The starting design was an antibody Fv modelled against bacterial cyclic pyranopterin monophosphate synthase.

Target sequence: MNKNNKLEDSLNKIFTTSDYKMVDVSSKEVTHRKALATGEIILGSQIIEMVKTKKMPKGDPLSIAEISGINGAKKTSELIPLCHPLPLNHISVHTEINETNYSIIVYCLVSANSKTGVEMEALSGVNSALLTIYDLSKIVEPNLKITNTKLLVKSGGKKGLWINPDGIPDKIKNTLDL

Starting design: VH: QVQLVQSGAEVKKPGSSVKVSCKASGGSILPSPISWVRQAPGQGLEWMGWILLFFDKTNYAQKFQGRVIITADESSNTAYMELNSLKSEDTAVYYCAKSPPLFLGSSRDNLGGAIDIWGQGTMVTVSS VL: DIVLTQTPLSLPVSLGDQASISCRSSQSLLDSDGNTYLHWYLQKPGQSPKLLIYKVSNRYSGVPDRFSGSGSGTDFTLKISRVEAEDLGVYFCSQTKNYTIATFGAGTKLELK

The two are predicted to dock like this:
Amino acid sequence: MNKNNKLEDSLNKIFTTSDYKMVDVSSKEVTHRKALATGEIILGSQIIEMVKTKKMPKGDPLSIAEISGINGAKKTSELIPLCHPLPLNHISVHTEINETNYSIIVYCLVSANSKTGVEMEALSGVNSALLTIYDLSKIVEPNLKITNTKLLVKSGGKKGLWINPDGIPDKIKNTLDL
Amino acid sequence: QVQLVQSGAEVKKPGSSVKVSCKASGGSILPSPISWVRQAPGQGLEWMGWILLFFDKTNYAQKFQGRVIITADESSNTAYMELNSLKSEDTAVYYCAKSPPLFLGSSRDNLGGAIDIWGQGTMVTVSS
Amino acid sequence: DIVLTQTPLSLPVSLGDQASISCRSSQSLLDSDGNTYLHWYLQKPGQSPKLLIYKVSNRYSGVPDRFSGSGSGTDFTLKISRVEAEDLGVYFCSQTKNYTIATFGAGTKLELK
């Protein structure tokens, strides 16, 4: 085998043994894309009362988590290796207290004009916010649980609007005639 | 804090149309319902319809179906209400109004769909 | 269609009086989620409406605790424990049970005797 054939065979092995790639989107159109994701951290009644009364040792975890979620959405392709880096039009992160479960629920909404969807950006925003709440809360109680992380809605691209059948409250589905 | 600023007062002739703008600052209109509510002089509040831009959904009160068009633009963060075929009884103050995002699961945080932010109102006078 | 009926339509008061405003719904505003979707707004002269009370009894941020709401099902009451000059204006009840159509009561004008 001459040197040129040996090099070519080696390169072919590299390409044939790696199934992972960032998908080529050069032929896709730029469209307006939106995504909404959610997740939850179960904190227990002590931490929830401290959040409500502003007595958390490291400050208000809700405000810091919202900022961290925005930053996390921006950093998605740095964390998720096969995601395309995307310029985002809008990121908002919302937190709410669930007094029934003694938890904080996080929502992250993202929009972009892009060739790929923004669902991973919305999910990364949620997870970054939840980890921030975990970090600020663990000094009070280390036994915390992040759960229920999921995509709720995406829109744009060829398939249009998608709604998670398990995620959107019935009242909102009825309001939207879904 | 979110604020809604509406376009200025208008004087219109019967049969014409009006388009009122509502620009939000301090937060995006994308996730939130934007309603239009009018008030004729000396009268109560009358809901005209709403838009939820994130879902590309609109809904209109039956009284205004076919005459009202509610739109919004994410990039300018502005909602619009257009009322066509104006009559003298359309003389009113027109408000845009914002509720918290519907996807917030706790009714405390979404206020049960109540309106927490109102624009300043736009007087539309229809006279010949 | 849900109709809201307010009484009285006009309520003359002196400053310092207790005031009580009633709102009756043609249908129950209790939803299957356990929440009741009745709200109260105040419109002062020359101003936009402002939210006072959401979901029967919850005071919105910045609303003084002299305002309280109560009721269930179809019958609701807004109370002002001691009327102040800044409380004068028109009070509206409103419902959002089905989000797609909001309705308002006709209003109750709180005014000086």

Residues are numbered sequentially along each chain. The heavy-chain CDR-H1 and CDR-H2 loops lay across target strands around K34, L36 and L109, while CDR-H3 reached along H94, E96 and Y107. The light chain met the target's C-terminal helix at K171 and T175. All structures and binding outcomes here are predictions, with no laboratory measurements behind them. Each variant was compared with its parent, the best design up to that point.

## Heavy-chain L53M

Computed against the parent, L53M was strongly negative for binding. This CDR-H2 residue kept its backbone hydrogen bond to target K34, but the pose shifted, and heavy-chain L30, F54 and F55 lost hydrophobic contacts. The branched leucine may help position those neighbours.

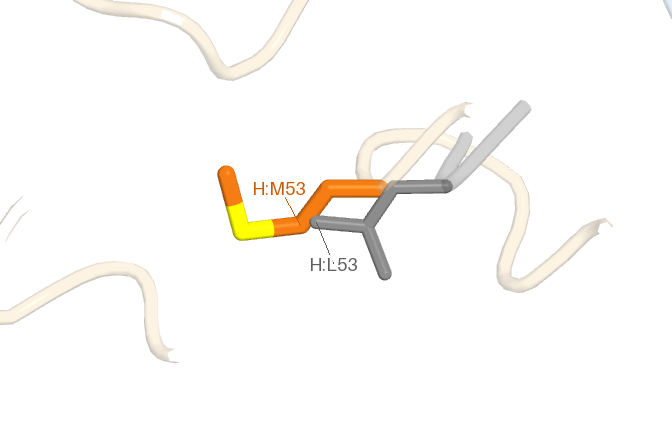
Heavy-chain L53M, with the old side chain gray and the new one orange; target residues, blue in these close-ups, are too distant to appear. Each close-up shows one of several predicted models, with close polar atoms joined by dashes; the text counts only contacts that most of the models share.

## Light-chain Y99D

The Y99D variant was predicted to be a much weaker binder than the parent. The CDR-L3 tyrosine had rested against target K171 and T175, and the variant could not be placed reliably. A short, charged aspartate probably cannot replace that broad ring, even with a lysine nearby.

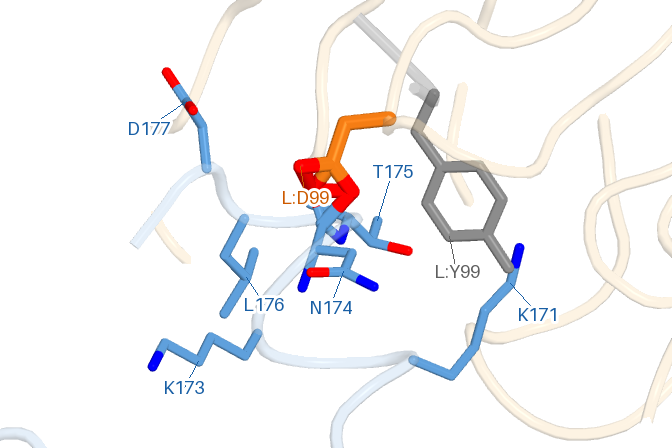
Light-chain Y99D near target K171, N174 and T175.

## Heavy-chain F103M

Per the model, binding moved downward after F103M. In CDR-H3, phenylalanine had touched target L36, H94 and Y107, with a backbone hydrogen bond to Y107. Methionine kept only L36 and added I168, suggesting that a flat ring spans this surface better than a flexible chain.

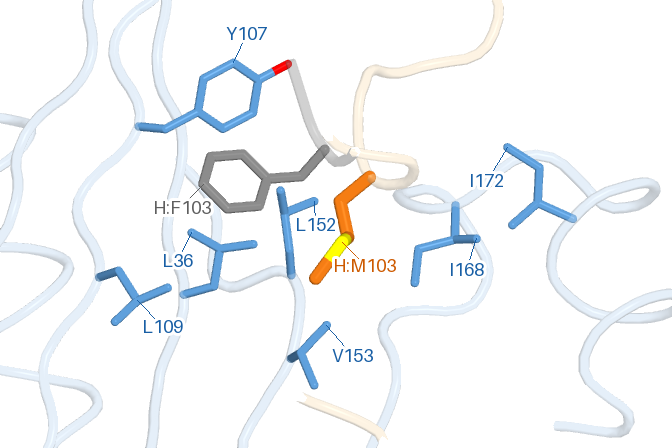
Heavy-chain F103M among target L36, Y107 and I168.

## Heavy-chain K57Y

K57Y came out strongly negative for computed binding. The CDR-H2 lysine had leaned on target L176, and the variant had no dependable pose. A rigid ring may fit poorly where a slender side chain had lain, though that is conjecture.

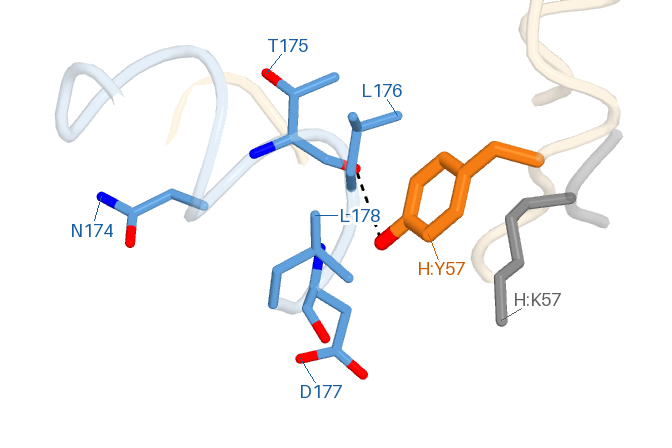
Heavy-chain K57Y near target L176 and D177.

## Heavy-chain L30R/F54L/F103M

The L30R/F54L/F103M variant was a far weaker binder in the prediction. The original residues had together covered a largely hydrophobic strand surface, including target L36, L109 and V153, and no trustworthy pose emerged without them. F103M had already hurt alone, but the other mutations' shares cannot be separated.

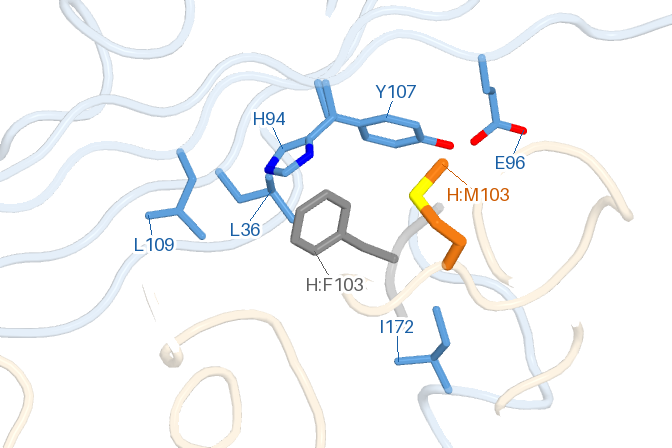
Heavy-chain F103M near target L36, H94 and Y107, with the variant laid onto the parent's pose.

## Light-chain Y99S

Modelled binding fell after Y99S. Serine only grazed target K171 and T175, the pose shifted, and heavy-chain contacts with target L109, V153 and I163 were lost. Together with Y99D, this suggests that the helix needs a large side chain here.

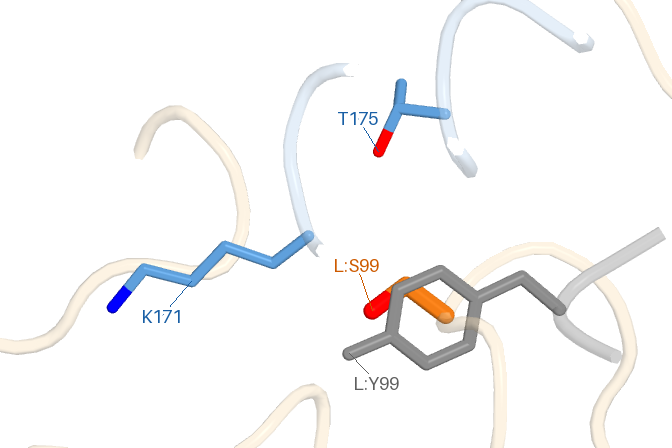
Light-chain Y99S beside target K171 and T175.

## Heavy-chain S28P/L52I/F103Y

S28P/L52I/F103Y was computed to be strongly negative for binding. In a shifted pose, proline lacked serine's contact with target H90, while isoleucine skimmed target L176 as leucine had. Tyrosine kept target L36 and Y107 but lost H94 and the backbone hydrogen bond. Its hydroxyl may be unwelcome, although no single mutation can be blamed.

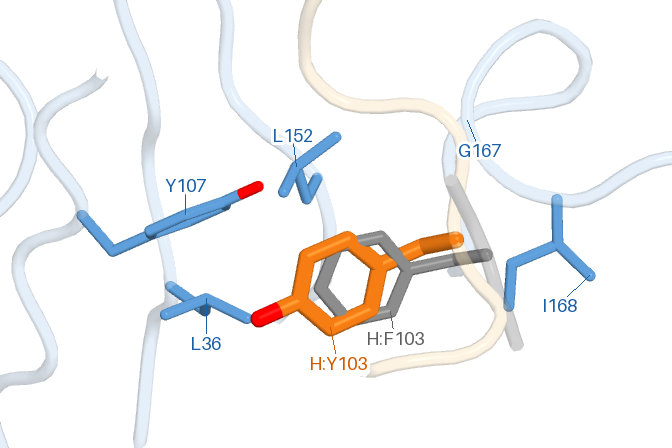
Heavy-chain F103Y near target L36, Y107 and I168, with the old binder laid onto the new pose.

## Heavy-chain L104I

The L104I variant was expected to bind much more weakly than the parent. Leucine had sat against target Y107, whereas isoleucine only brushed it, and neighbouring heavy-chain F103 also lost its packing there. Branching closer to the backbone may have disturbed this stretch of CDR-H3.

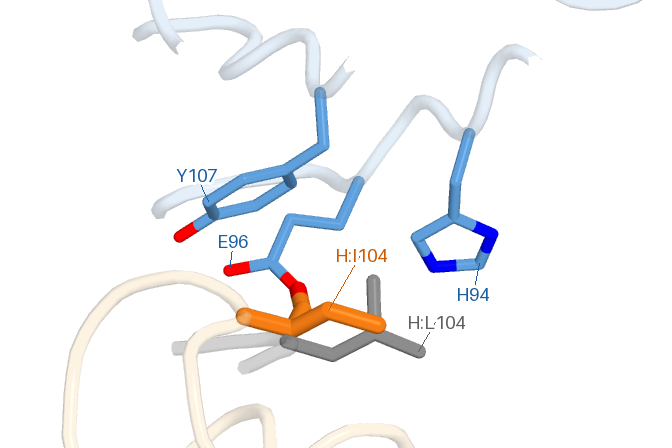
Heavy-chain L104I near target H94, E96 and Y107.

## Heavy-chain L102P/S107A and light-chain T100I

Per the model, these three mutations moved binding sharply downward. Proline still touched target I172 and alanine made only faint contacts, while isoleucine lost threonine's contact with target T175. The pose shifted, and heavy-chain F103 came away from target Y107. Proline might have strained the loop, but its effect was not isolated.

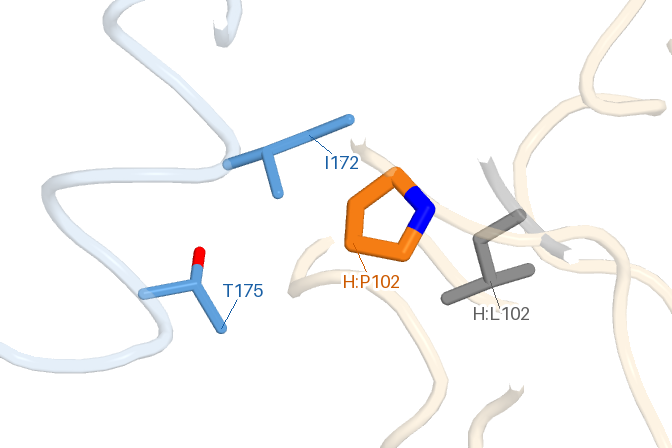
Heavy-chain L102P beside target I172 and T175.

## Heavy-chain F54W

Computed against the parent, F54W was strongly negative for binding. The CDR-H2 phenylalanine had nestled among target K34, A35, L36, L109 and V153, with a backbone hydrogen bond to K34. Tryptophan left the pose uncertain, perhaps because the site closely matches phenylalanine's size and shape.

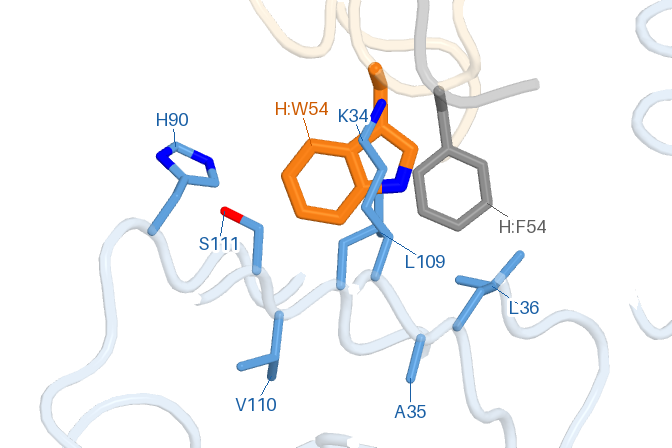
Heavy-chain F54W among target K34, A35, L36 and L109.

## Heavy-chain P100A

The P100A variant was predicted to be much the weaker binder. Neither residue made steady contact with the target, yet the pose shifted, and heavy-chain L30, F54 and F55 each lost a contact. Proline's rigidity may hold CDR-H3 in shape.

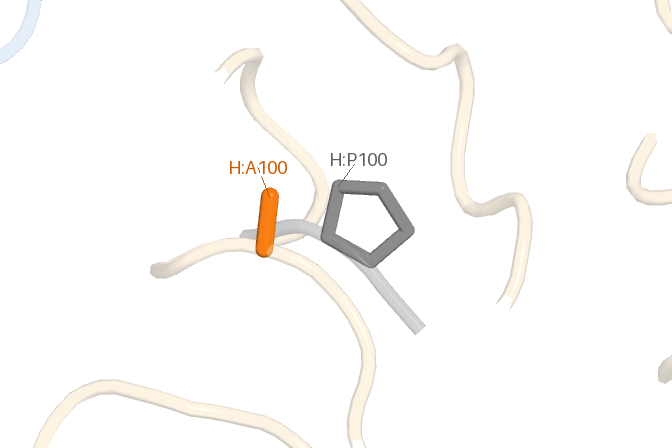
Heavy-chain P100A, with no target residue close enough to draw.

## Heavy-chain G105K/R108K and light-chain N98S

Modelled binding moved sharply upward with G105K/R108K and N98S, and this variant became the parent. Heavy-chain K105 kept glycine's backbone hydrogen bond to target E96 but lost the one to Y107. Heavy-chain K108 and light-chain S98 came lightly against target E99 and K171, respectively, where their predecessors had no steady contact.

The extra positive charge may suit the acidic patch around target E96 and E99. Still, these small contact changes do not explain so large a gain, and no mutation can be credited alone.

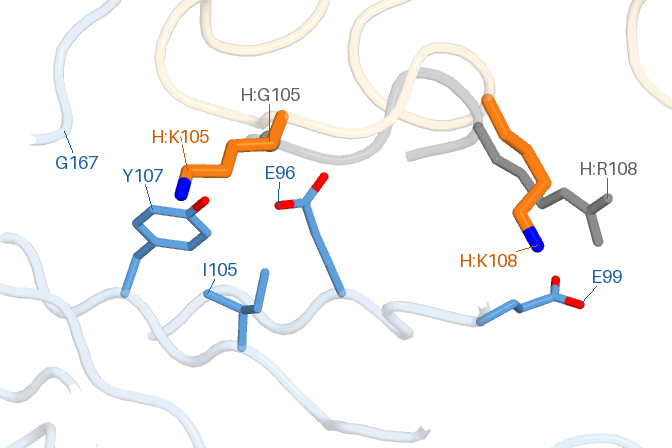
Heavy-chain G105K/R108K near target E96, E99 and Y107.

## Heavy-chain P101T

P101T was strongly negative for computed binding relative to the new parent. The proline had only grazed target H94, yet the threonine variant could not be placed with confidence. Like its neighbour at position 100, this proline probably matters for loop shape.

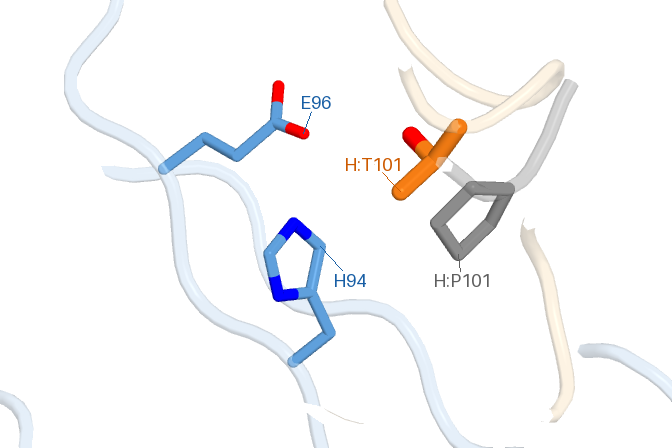
Heavy-chain P101T near target H94 and E96.

## Heavy-chain S106Q

The S106Q variant was the stronger binder in the prediction and was carried forward. Glutamine kept serine's backbone hydrogen bond to target E96 and added contacts with E96, I97 and N98. Heavy-chain F103 also reached target L109. A longer, neutral polar side chain seems well suited to this largely polar strand.

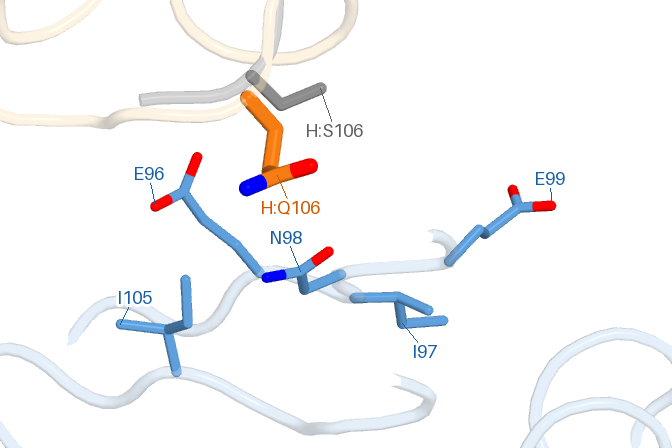
Heavy-chain S106Q alongside target E96, I97 and N98.

## Heavy-chain L111V

Per the model, binding dropped steeply after L111V. Neither residue steadily touched the target, but heavy-chain F103 lost target L109 and heavy-chain D109 lost its packing against target E96. Leucine may support CDR-H3 from within, though the contacts leave the size of the drop unexplained.

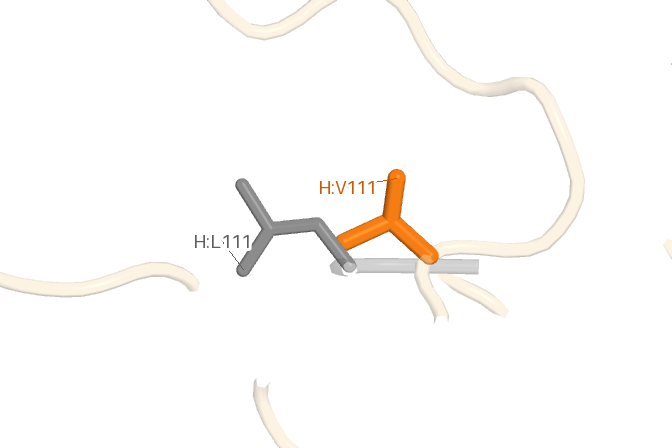
Heavy-chain L111V, with no target residue near enough to show.

## Heavy-chain L102F

Computed against the parent, L102F was positive for binding, and it was kept. Leucine had touched target I172, whereas phenylalanine met L36 and I168, apparently bridging hydrophobic residues on a strand and a loop. Heavy-chain S28, L30 and P31 each gained a contact, although others were lost, including that between heavy-chain W50 and target T175.

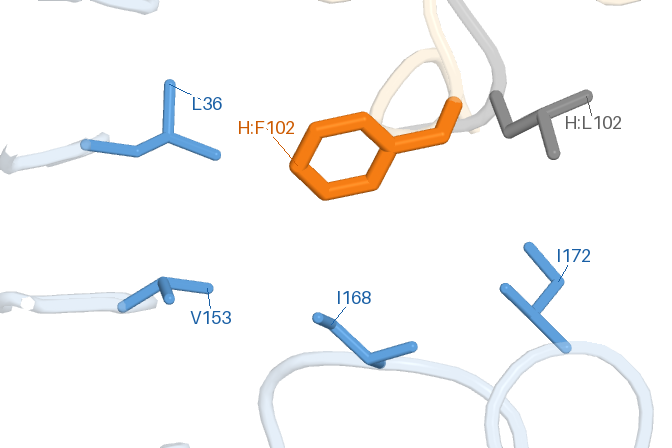
Heavy-chain L102F among target L36, I168 and I172.

## Heavy-chain P31M

The P31M variant was predicted to bind far more weakly than the parent. The CDR-H1 proline had rested on target L109, and methionine gave no reliable pose. A compact ring may both fit this spot and steady the loop.

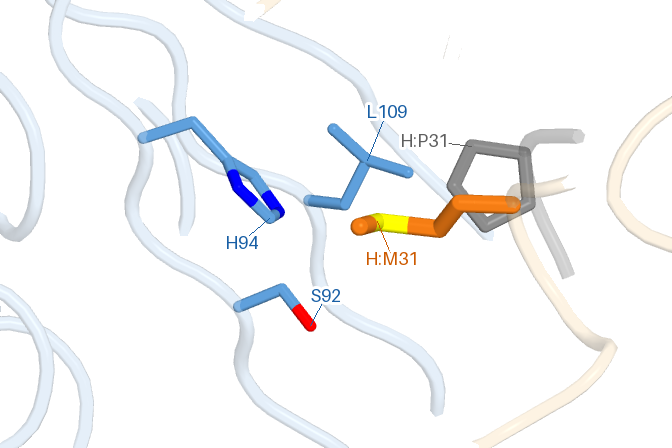
Heavy-chain P31M near target S92, H94 and L109.

## The best design and what the target wants

The best design carried heavy-chain L102F/G105K/S106Q/R108K and light-chain N98S. It had a confidently modelled interface and was predicted to bind far better than the start.

Final design: VH: QVQLVQSGAEVKKPGSSVKVSCKASGGSILPSPISWVRQAPGQGLEWMGWILLFFDKTNYAQKFQGRVIITADESSNTAYMELNSLKSEDTAVYYCAKSPPFFLKQSKDNLGGAIDIWGQGTMVTVSS VL: DIVLTQTPLSLPVSLGDQASISCRSSQSLLDSDGNTYLHWYLQKPGQSPKLLIYKVSNRYSGVPDRFSGSGSGTDFTLKISRVEAEDLGVYFCSQTKSYTIATFGAGTKLELK

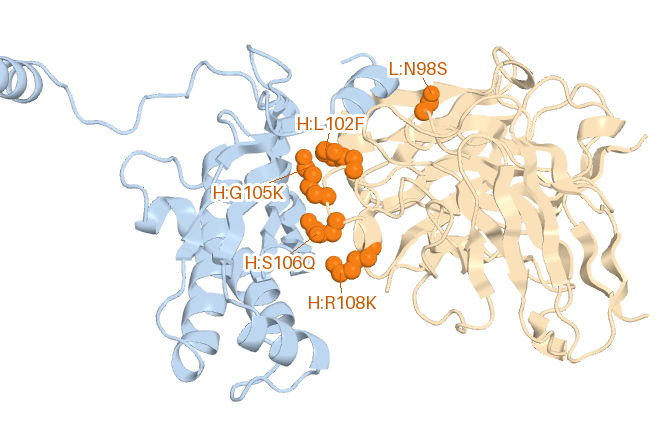
The final complex, with the target pale blue, the binder pale orange and side chains that differ from the start as orange spheres.

The predictions favor phenylalanines at heavy-chain 54, 102 and 103, covering the target's hydrophobic surface around L36, Y107, L109, V153 and I168. Heavy-chain L30, P31 and L104 border that patch. At the target's C-terminal end, the model prefers a large aromatic at light-chain 99 against T175, and lysine over tyrosine at heavy-chain 57 beside L176.

Along target E96 to E99, the predictions favor polar side chains: glutamine at heavy-chain 106 and, less certainly, lysines at 105 and 108. The final model also retained backbone hydrogen bonds to target K34, E96 and Y107, the salt bridge from heavy-chain D56 to target K34, and hydrogen bonds from heavy-chain E74 to target H32 and S111.

The predictions argue against replacing heavy-chain prolines 31, 100 and 101, enlarging heavy-chain F54, or giving up the rings of heavy-chain F103 and light-chain Y99. They also discourage seemingly mild swaps at heavy-chain leucines 53, 104 and 111, where even a side chain that never steadily touches the target may hold a binding loop in place.